# Reading a minibinder interface on a phosphohistidine phosphatase

A tyrosine sits in a surface loop of our target, a 14 kDa phosphohistidine phosphatase, offering a broad ring and a polar hydroxyl. Nearby lie a histidine, a lysine, an arginine and more aromatic rings.

Target sequence: MASSGPTTNAQDQAEAAAMRKGEGRGGTIAGLPPCAIEDGLQKYVLIQVGEGHLVRGAVSAAYHRDAAQPCVEQLSALGVDYEVLGGGRIALDRASKSIKIYGFSYGFPWQGRPRHDITADVVQAHFPGWTVTTSDEGY

Starting binder, 80 residues: VKLEDLTPIGGPELDDPEDVPEHFDKKATFEKDGWTINVLRHRKTGEFVLELLRTDPETGEFTVIFLDAGDEATAREAAQ

Structure prediction before any mutation:
Amino acid sequence: MASSGPTTNAQDQAEAAAMRKGEGRGGTIAGLPPCAIEDGLQKYVLIQVGEGHLVRGAVSAAYHRDAAQPCVEQLSALGVDYEVLGGGRIALDRASKSIKIYGFSYGFPWQGRPRHDITADVVQAHFPGWTVTTSDEGY
Amino acid sequence: VKLEDLTPIGGPELDDPEDVPEHFDKKATFEKDGWTINVLRHRKTGEFVLELLRTDPETGEFTVIFLDAGDEATAREAAQ
């Protein structure tokens, strides 16, 4: 067993790794919303930008990197330093105004414990009055 | 057939822990050299995949490896 990392498919590993961290040229994130997620069950990523954070989720994302890619492209075009800290899943139920944040991404493994607590803070600010919960169980 | 002879794989059905129960049935579990090894059968295709799991006891770091085993006999032989 020579592989180090959550997945051993070289192409999937390389594609996630290539976008995990970006070195900017002093750009800023003006105009990027802190939270962009969808109704339903989706893969999500947490992205660090300076002292701030961006949350991105997409129901259509087959890979976590699919959820990250539009934002990573925007950050790169803006010349902004960033790092994808990890990922998981978000279940957003609009009828009950509840959001559950959990899981783990093999492409963007958490370095240490999952930081769904940070994601929850960002999400809660975007959905005031909603019930936002997290789970780290099984990781 | 040994584990190192099998091809590592990934894909949209192997990208997080929830993808596995969504697409595969777990047929057996083995313990080998500090790894937990799950024998998985794809529900639609019948193809077999090995899922190797390890958590570093010192750091808590989690590692997963997926190996293409093809059929059940190959998967079970390699996992034992």

All structures and binding effects here are model predictions, not experimental findings. Each step edits the template, the best binder so far. Edited residues are the binder's, and the partners they touch are the target's.

## The binder's long loop and its neighbors

Step 1 is Pro17Ala, in the loop before the first helix. The proline rests against target Phe104, Tyr106 and Tyr139. The variant is predicted to bind better and becomes the template. Alanine still touches both tyrosines and forms a backbone hydrogen bond with Phe104, plausibly because it has the amide hydrogen that proline lacks. Binder Ile9 and Gly10 also gain backbone bonds, to target Asn9 and Thr7.

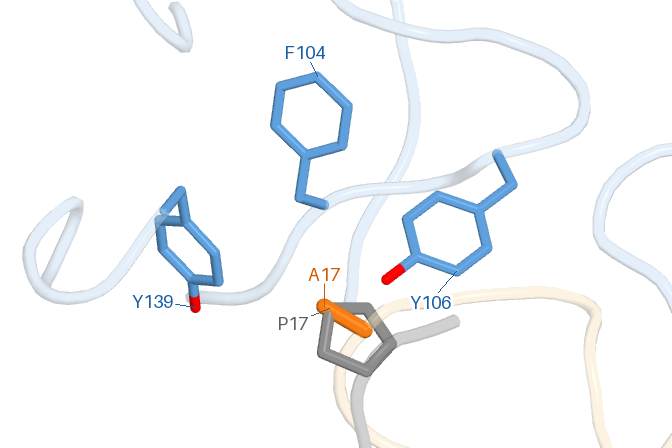
Pro17Ala beside target Phe104, Tyr106 and Tyr139, with the old side chain gray, the new one orange and target residues blue. Here and below, any dashes link polar atoms that lie close in one sampled model; the text counts only contacts that most of the models share.

Step 2 pairs Gly10His with Gly11Ala. Both glycines hydrogen-bond through the backbone to target Thr7, and Gly11 also to Asp12. Predicted binding is worse. His10 bonds to Thr8 and touches Asn9 and Tyr63, while Ala11 only grazes Tyr63. The new contacts apparently fail to repay the lost backbone bonds.

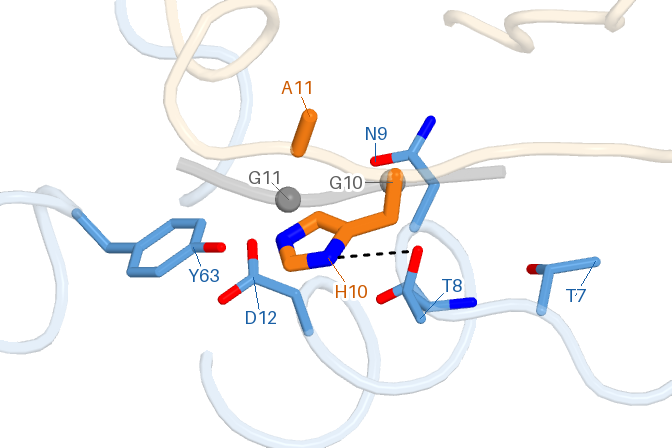
Gly10His and Gly11Ala with target Thr7, Thr8, Asn9, Asp12 and Tyr63.

Step 3 combines Pro8Ile, Asp15Pro and Val64Pro. Pro8 touches target Thr8, and Val64 touches Tyr106. Asp15 forms a salt bridge with Lys43, lies against Tyr63, and hydrogen-bonds to His64 and the Tyr106 backbone. This design is predicted to bind far worse, with no reliable placement on the target. Proline could remove Asp15's polar links or disrupt the strand at position 64, but the effects cannot be separated.

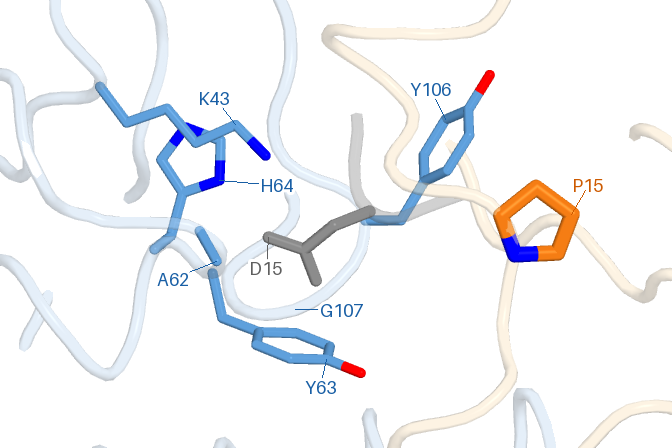
Asp15Pro, overlaid on the template's pose, near target Lys43, Tyr63, His64 and Tyr106.

Step 4 tests Gly11Asn alone, replacing the glycine bonded to target Thr7 and Asp12. The prediction is far worse binding. Asparagine loses both bonds and merely brushes Tyr63, suggesting that it disturbs this template's loop geometry with little in return.

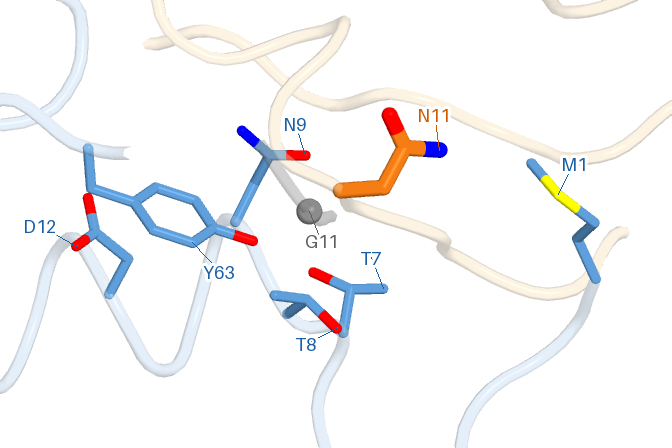
Gly11Asn near target Thr7, Asp12 and Tyr63.

Step 5 brings Gly11Ile, Glu18Met and Asp19Ile. Gly11 has its backbone bonds, Glu18 lies against target Arg89 and hydrogen-bonds to Phe104 and Tyr139, and Asp19 pairs with Lys43 and Arg89. The variant is predicted to bind far worse, and its position is uncertain. Replacing two acids with hydrophobic groups beside positive charges may contribute, as may the loop edit.

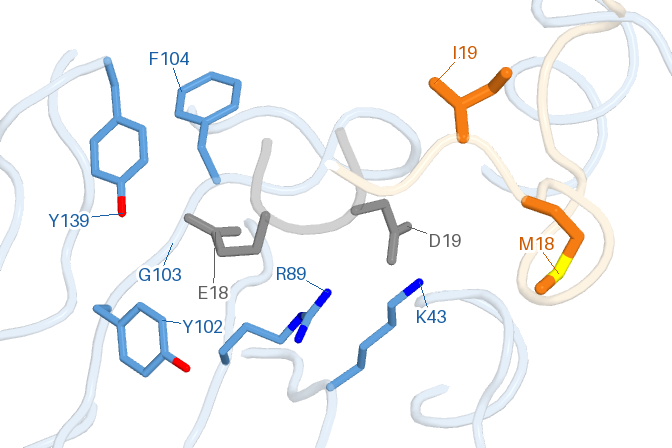
Glu18Met and Asp19Ile, overlaid on the template's pose, near target Lys43, Arg89, Phe104 and Tyr139.

## The loop and strands facing the aromatic patch

Step 6 makes Gly10Phe and Phe62Leu. Gly10 bonds to target Thr7, while Phe62, on the fourth strand, spans Phe104, Tyr106 and Pro109. Binding is predicted to be far worse. The binder shifts, Phe10 meets Thr8, Asn9 and Ala10, and Leu62 retains only Phe104. Leucine may be too small to cover this patch, though it is not tested alone.

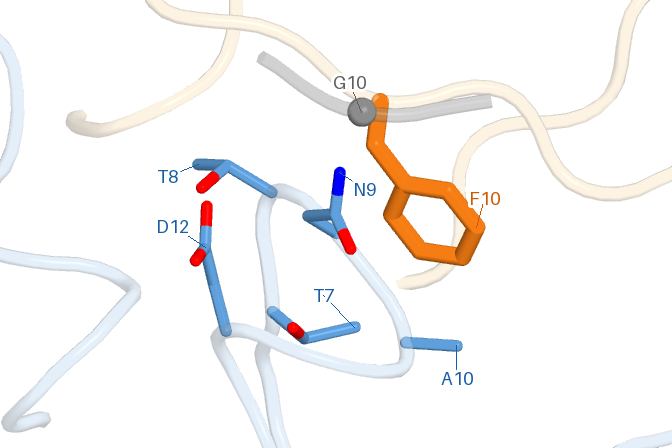
Gly10Phe with target Thr7, Thr8, Asn9 and Ala10.

Step 7 joins Gly10His to Asp15Gln, changing the glycine bonded to target Thr7 and the aspartate that engages Lys43 and His64. The pair is predicted to bind far worse. His10 keeps the Thr7 bond. Gln15 keeps Tyr63 and the Tyr106 backbone but loses Lys43 and His64, so a longer, neutral side chain seems a poor substitute for the acid.

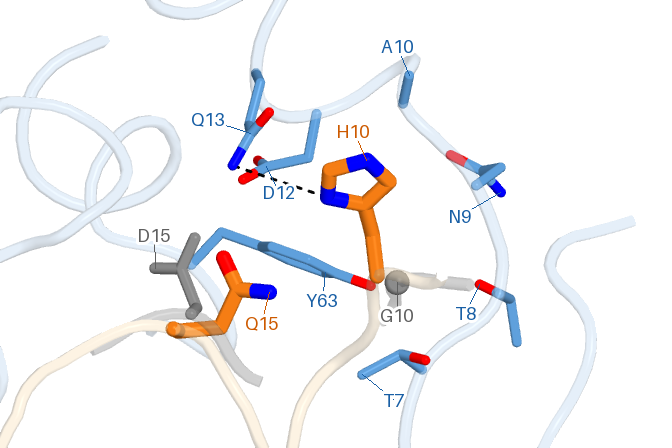
Asp15Gln and Gly10His with target Thr7, Asn9, Asp12 and Tyr63.

Step 8 is Val64Ile, at a strand position touching target Tyr106. The variant is predicted to bind about as well, and the template stays. Isoleucine keeps Tyr106 and adds a backbone bond to Gln13, while binder Glu51 loses its hydrogen bond to Tyr106. Either branched hydrophobic residue appears to fit.

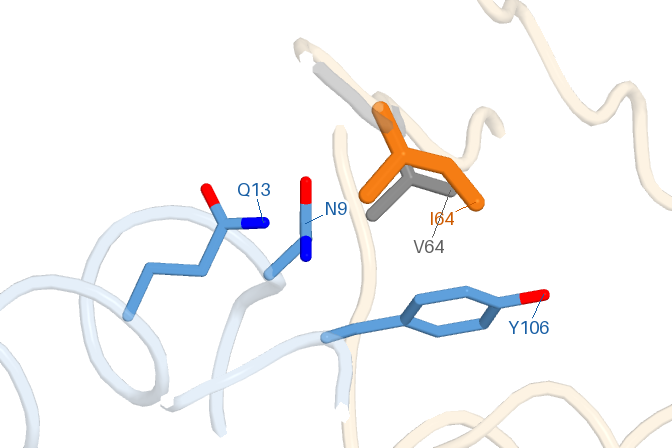
Val64Ile beside target Asn9, Gln13 and Tyr106.

Step 9 couples Ile9Val with Phe62Gln. Ile9 shares a backbone bond with target Asn9, and Phe62 covers Phe104, Tyr106 and Pro109. Far worse binding is predicted. The binder moves, Val9 bonds to Thr8, Gln62 touches only Phe104, and binder Ala17 loses its Phe104 bond. The resemblance to step 6 points toward the missing ring at position 62.

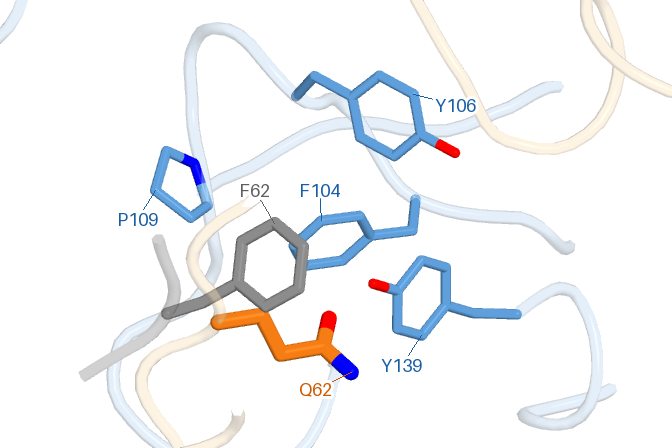
Phe62Gln facing target Phe104, Tyr106, Pro109 and Tyr139.

Step 10 introduces Gly10Phe, Asp19Ser and Glu51Met. Gly10 bonds to target Thr7, Asp19 pairs with Lys43 and Arg89, and Glu51, on the third strand, hydrogen-bonds to Tyr106. This combination is predicted to bind better, and all three edits enter the template. Phe10 keeps the Thr7 bond and reaches Asn9, Asp12 and Tyr63. Ser19 hydrogen-bonds to Arg89, and Met51 lies against Tyr106. Added packing on the tyrosines may outweigh the lost salt bridges, but no edit earns individual credit. Phe10 also appeared in step 6, so its partners matter.

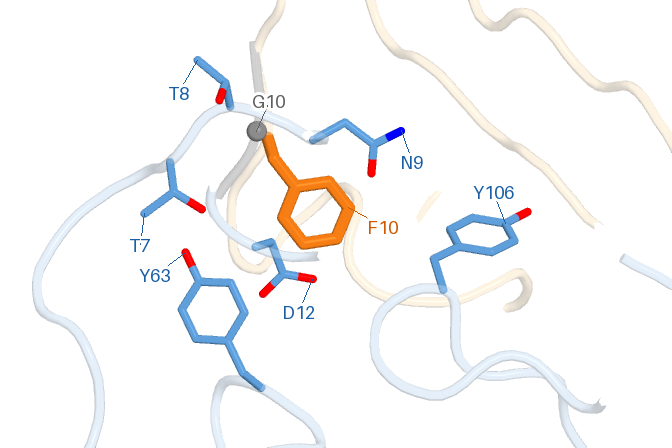
Gly10Phe with target Thr7, Asn9, Asp12, Tyr63 and Tyr106.

## The loop's polar and aromatic surroundings

Step 11 makes Asp15Trp and Phe66Tyr. Asp15 engages target Lys43, Tyr63, His64 and Tyr106, and Phe66 rests on Tyr106. The design is predicted to bind far worse and finds no convincing pose. A bulky, uncharged indole probably cannot replace the aspartate, while the effect of Tyr66 remains unknown.

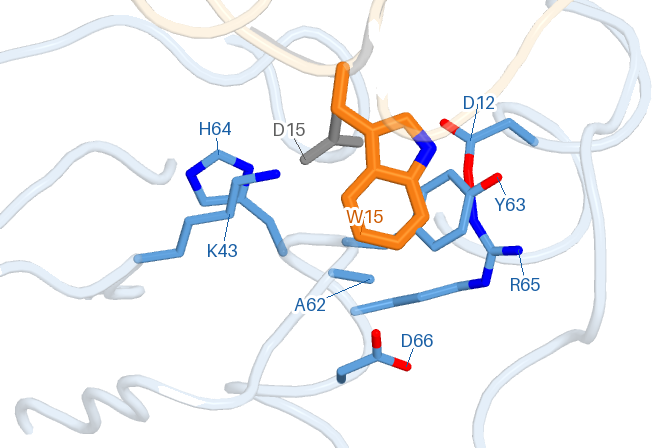
Asp15Trp, overlaid on the template's pose, near target Lys43, Tyr63 and His64.

Step 12 applies Pro8Gly and Leu14Gln to residues that only skim target Thr8 and Tyr106, respectively. Predicted binding is far worse, with no dependable pose. Such light contacts do not explain the result, although glycine could loosen the loop and leucine may help support it.

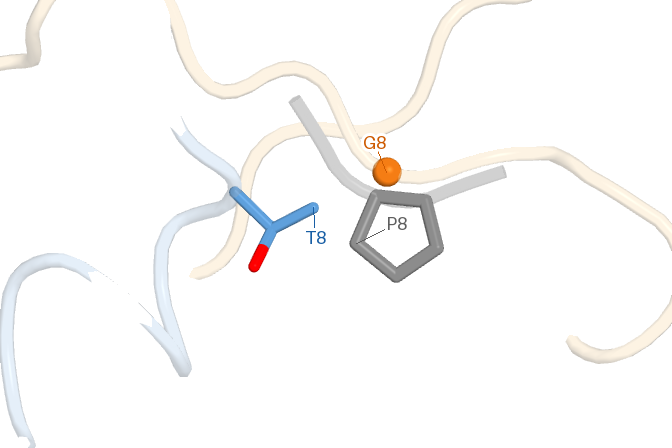
Pro8Gly, overlaid on the template's pose, beside target Thr8.

Step 13 combines Phe10Leu, Pro12Asp and Asp15Leu. Phe10 touches target Asn9, Asp12 and Tyr63, Pro12 touches Tyr63, and Asp15 holds Lys43 and His64. The variant is predicted to bind far worse and cannot be placed with confidence. Leucine cannot make the aspartate's side-chain bonds, and weaker packing against Tyr63 could add to the cost.

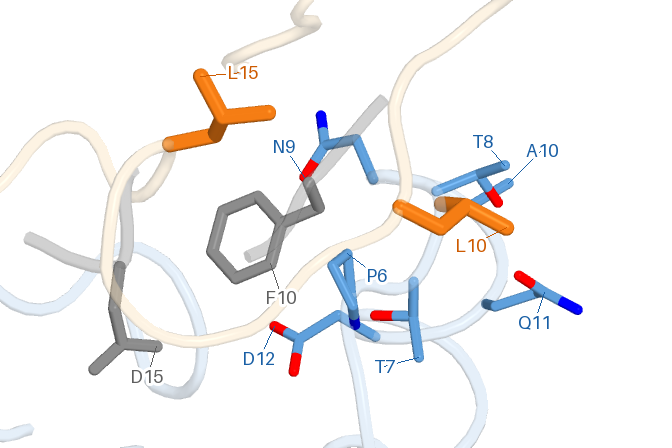
Asp15Leu and Phe10Leu, overlaid on the template's pose, with target residues Pro6 through Asp12.

Step 14 pairs Gly11Phe with Ala79Val. Gly11 now only brushes target Thr7 and Tyr63, and Ala79, in the second helix, has no lasting partner. The result is predicted to bind far better and becomes the template. Phe11 scarcely reaches Tyr63 and Val79 makes no steady contact, so their own contacts do not explain the gain. Binder Phe10 gains target Gly107 and binder Val20 gains Tyr106, while binder Phe62 leaves Tyr106, suggesting an indirect adjustment. Unlike in step 4, the glycine had no backbone bonds to the target left to lose.

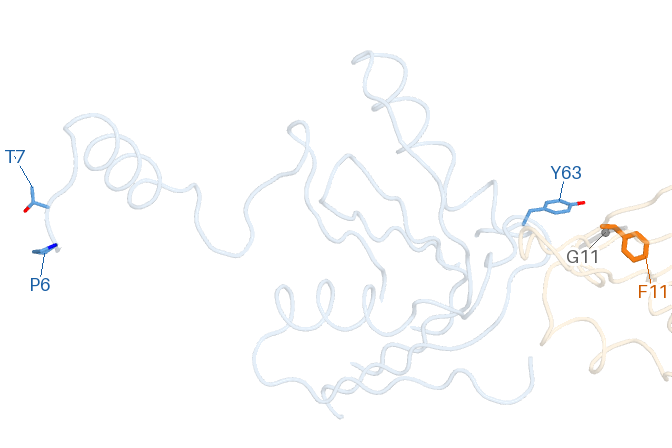
Gly11Phe near target Pro6, Thr7 and Tyr63.

Step 15 makes Phe11Ile, Ala17Trp and Phe62Gln. Phe11 grazes target Tyr63, and Ala17 bonds to Phe104 while touching Tyr106 and Tyr139. Phe62 touches Phe104 and Pro109, with a backbone bond to Gln111. Binding is predicted to be far worse, and no clear pose emerges. Tryptophan may crowd the space alanine occupies, and glutamine again removes the ring at position 62.

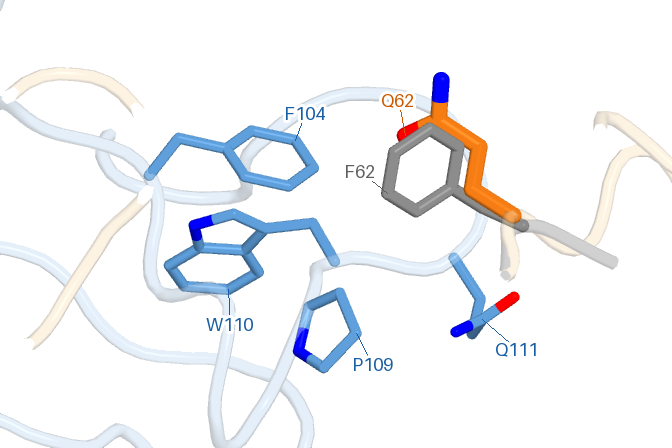
Phe62Gln, overlaid on the template's pose, near target Phe104, Pro109, Trp110 and Gln111.

Step 16 brings Asp15Ile, Asp16Ser and Glu18Tyr. Asp15 engages target Lys43 and His64, Asp16 touches His64 and pairs with Arg89, and Glu18 lies against Arg89 while bonding to Tyr139. This variant is predicted to bind far worse, without a trustworthy pose. Removing three acids probably leaves the target's positive patch poorly matched.

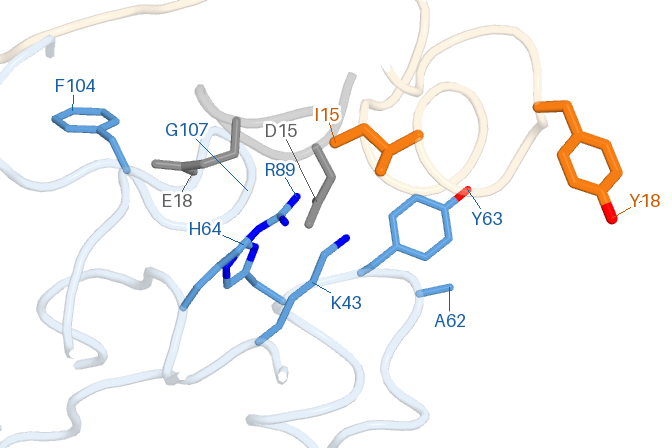
Asp15Ile and Glu18Tyr, overlaid on the template's pose, near target Lys43, His64, Arg89 and Phe104.

## The whole interface

The best design comes from step 14 and carries Gly10Phe, Gly11Phe, Pro17Ala, Asp19Ser, Glu51Met and Ala79Val. It has a confidently modelled interface and is predicted to bind far better than the start.

Final binder: VKLEDLTPIFFPELDDAESVPEHFDKKATFEKDGWTINVLRHRKTGEFVLMLLRTDPETGEFTVIFLDAGDEATAREAVQ

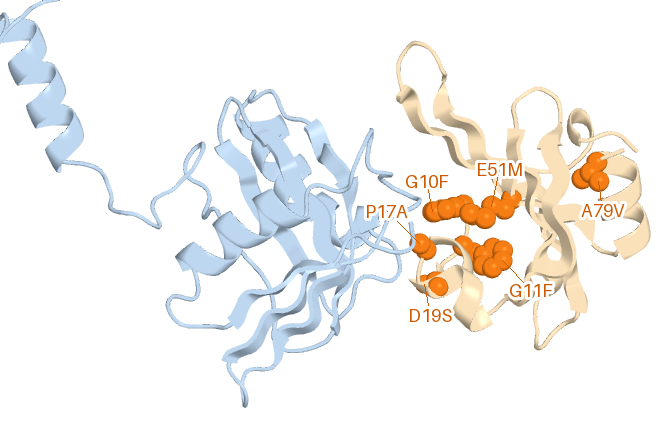
The final complex, with the target pale blue, the binder pale orange and side chains changed from the start as orange spheres.

The predictions favor acids facing target Lys43, His64 and Arg89. Binder Asp15 appears central, since every variant replacing it is predicted to bind far worse, although each carries other edits. Binder Asp16 and Glu18 flank Arg89, and position 19 can be a small polar serine.

They also favor hydrophobic cover for the aromatic residues. Binder Phe10, Ala17, Val20, Met51, Val64 and Phe66 surround target Tyr106, with isoleucine acceptable at 64. Alanine at 17 allows a backbone bond to target Phe104, and the ring of binder Phe62 spans target Phe104 and Pro109. Binder Phe11 and Val79 are favored as a pair, for unclear reasons.

The predictions argue against stripping the acids at binder positions 15, 16 and 18, replacing the ring at 62, or assuming that a loop residue with little target contact is free to change.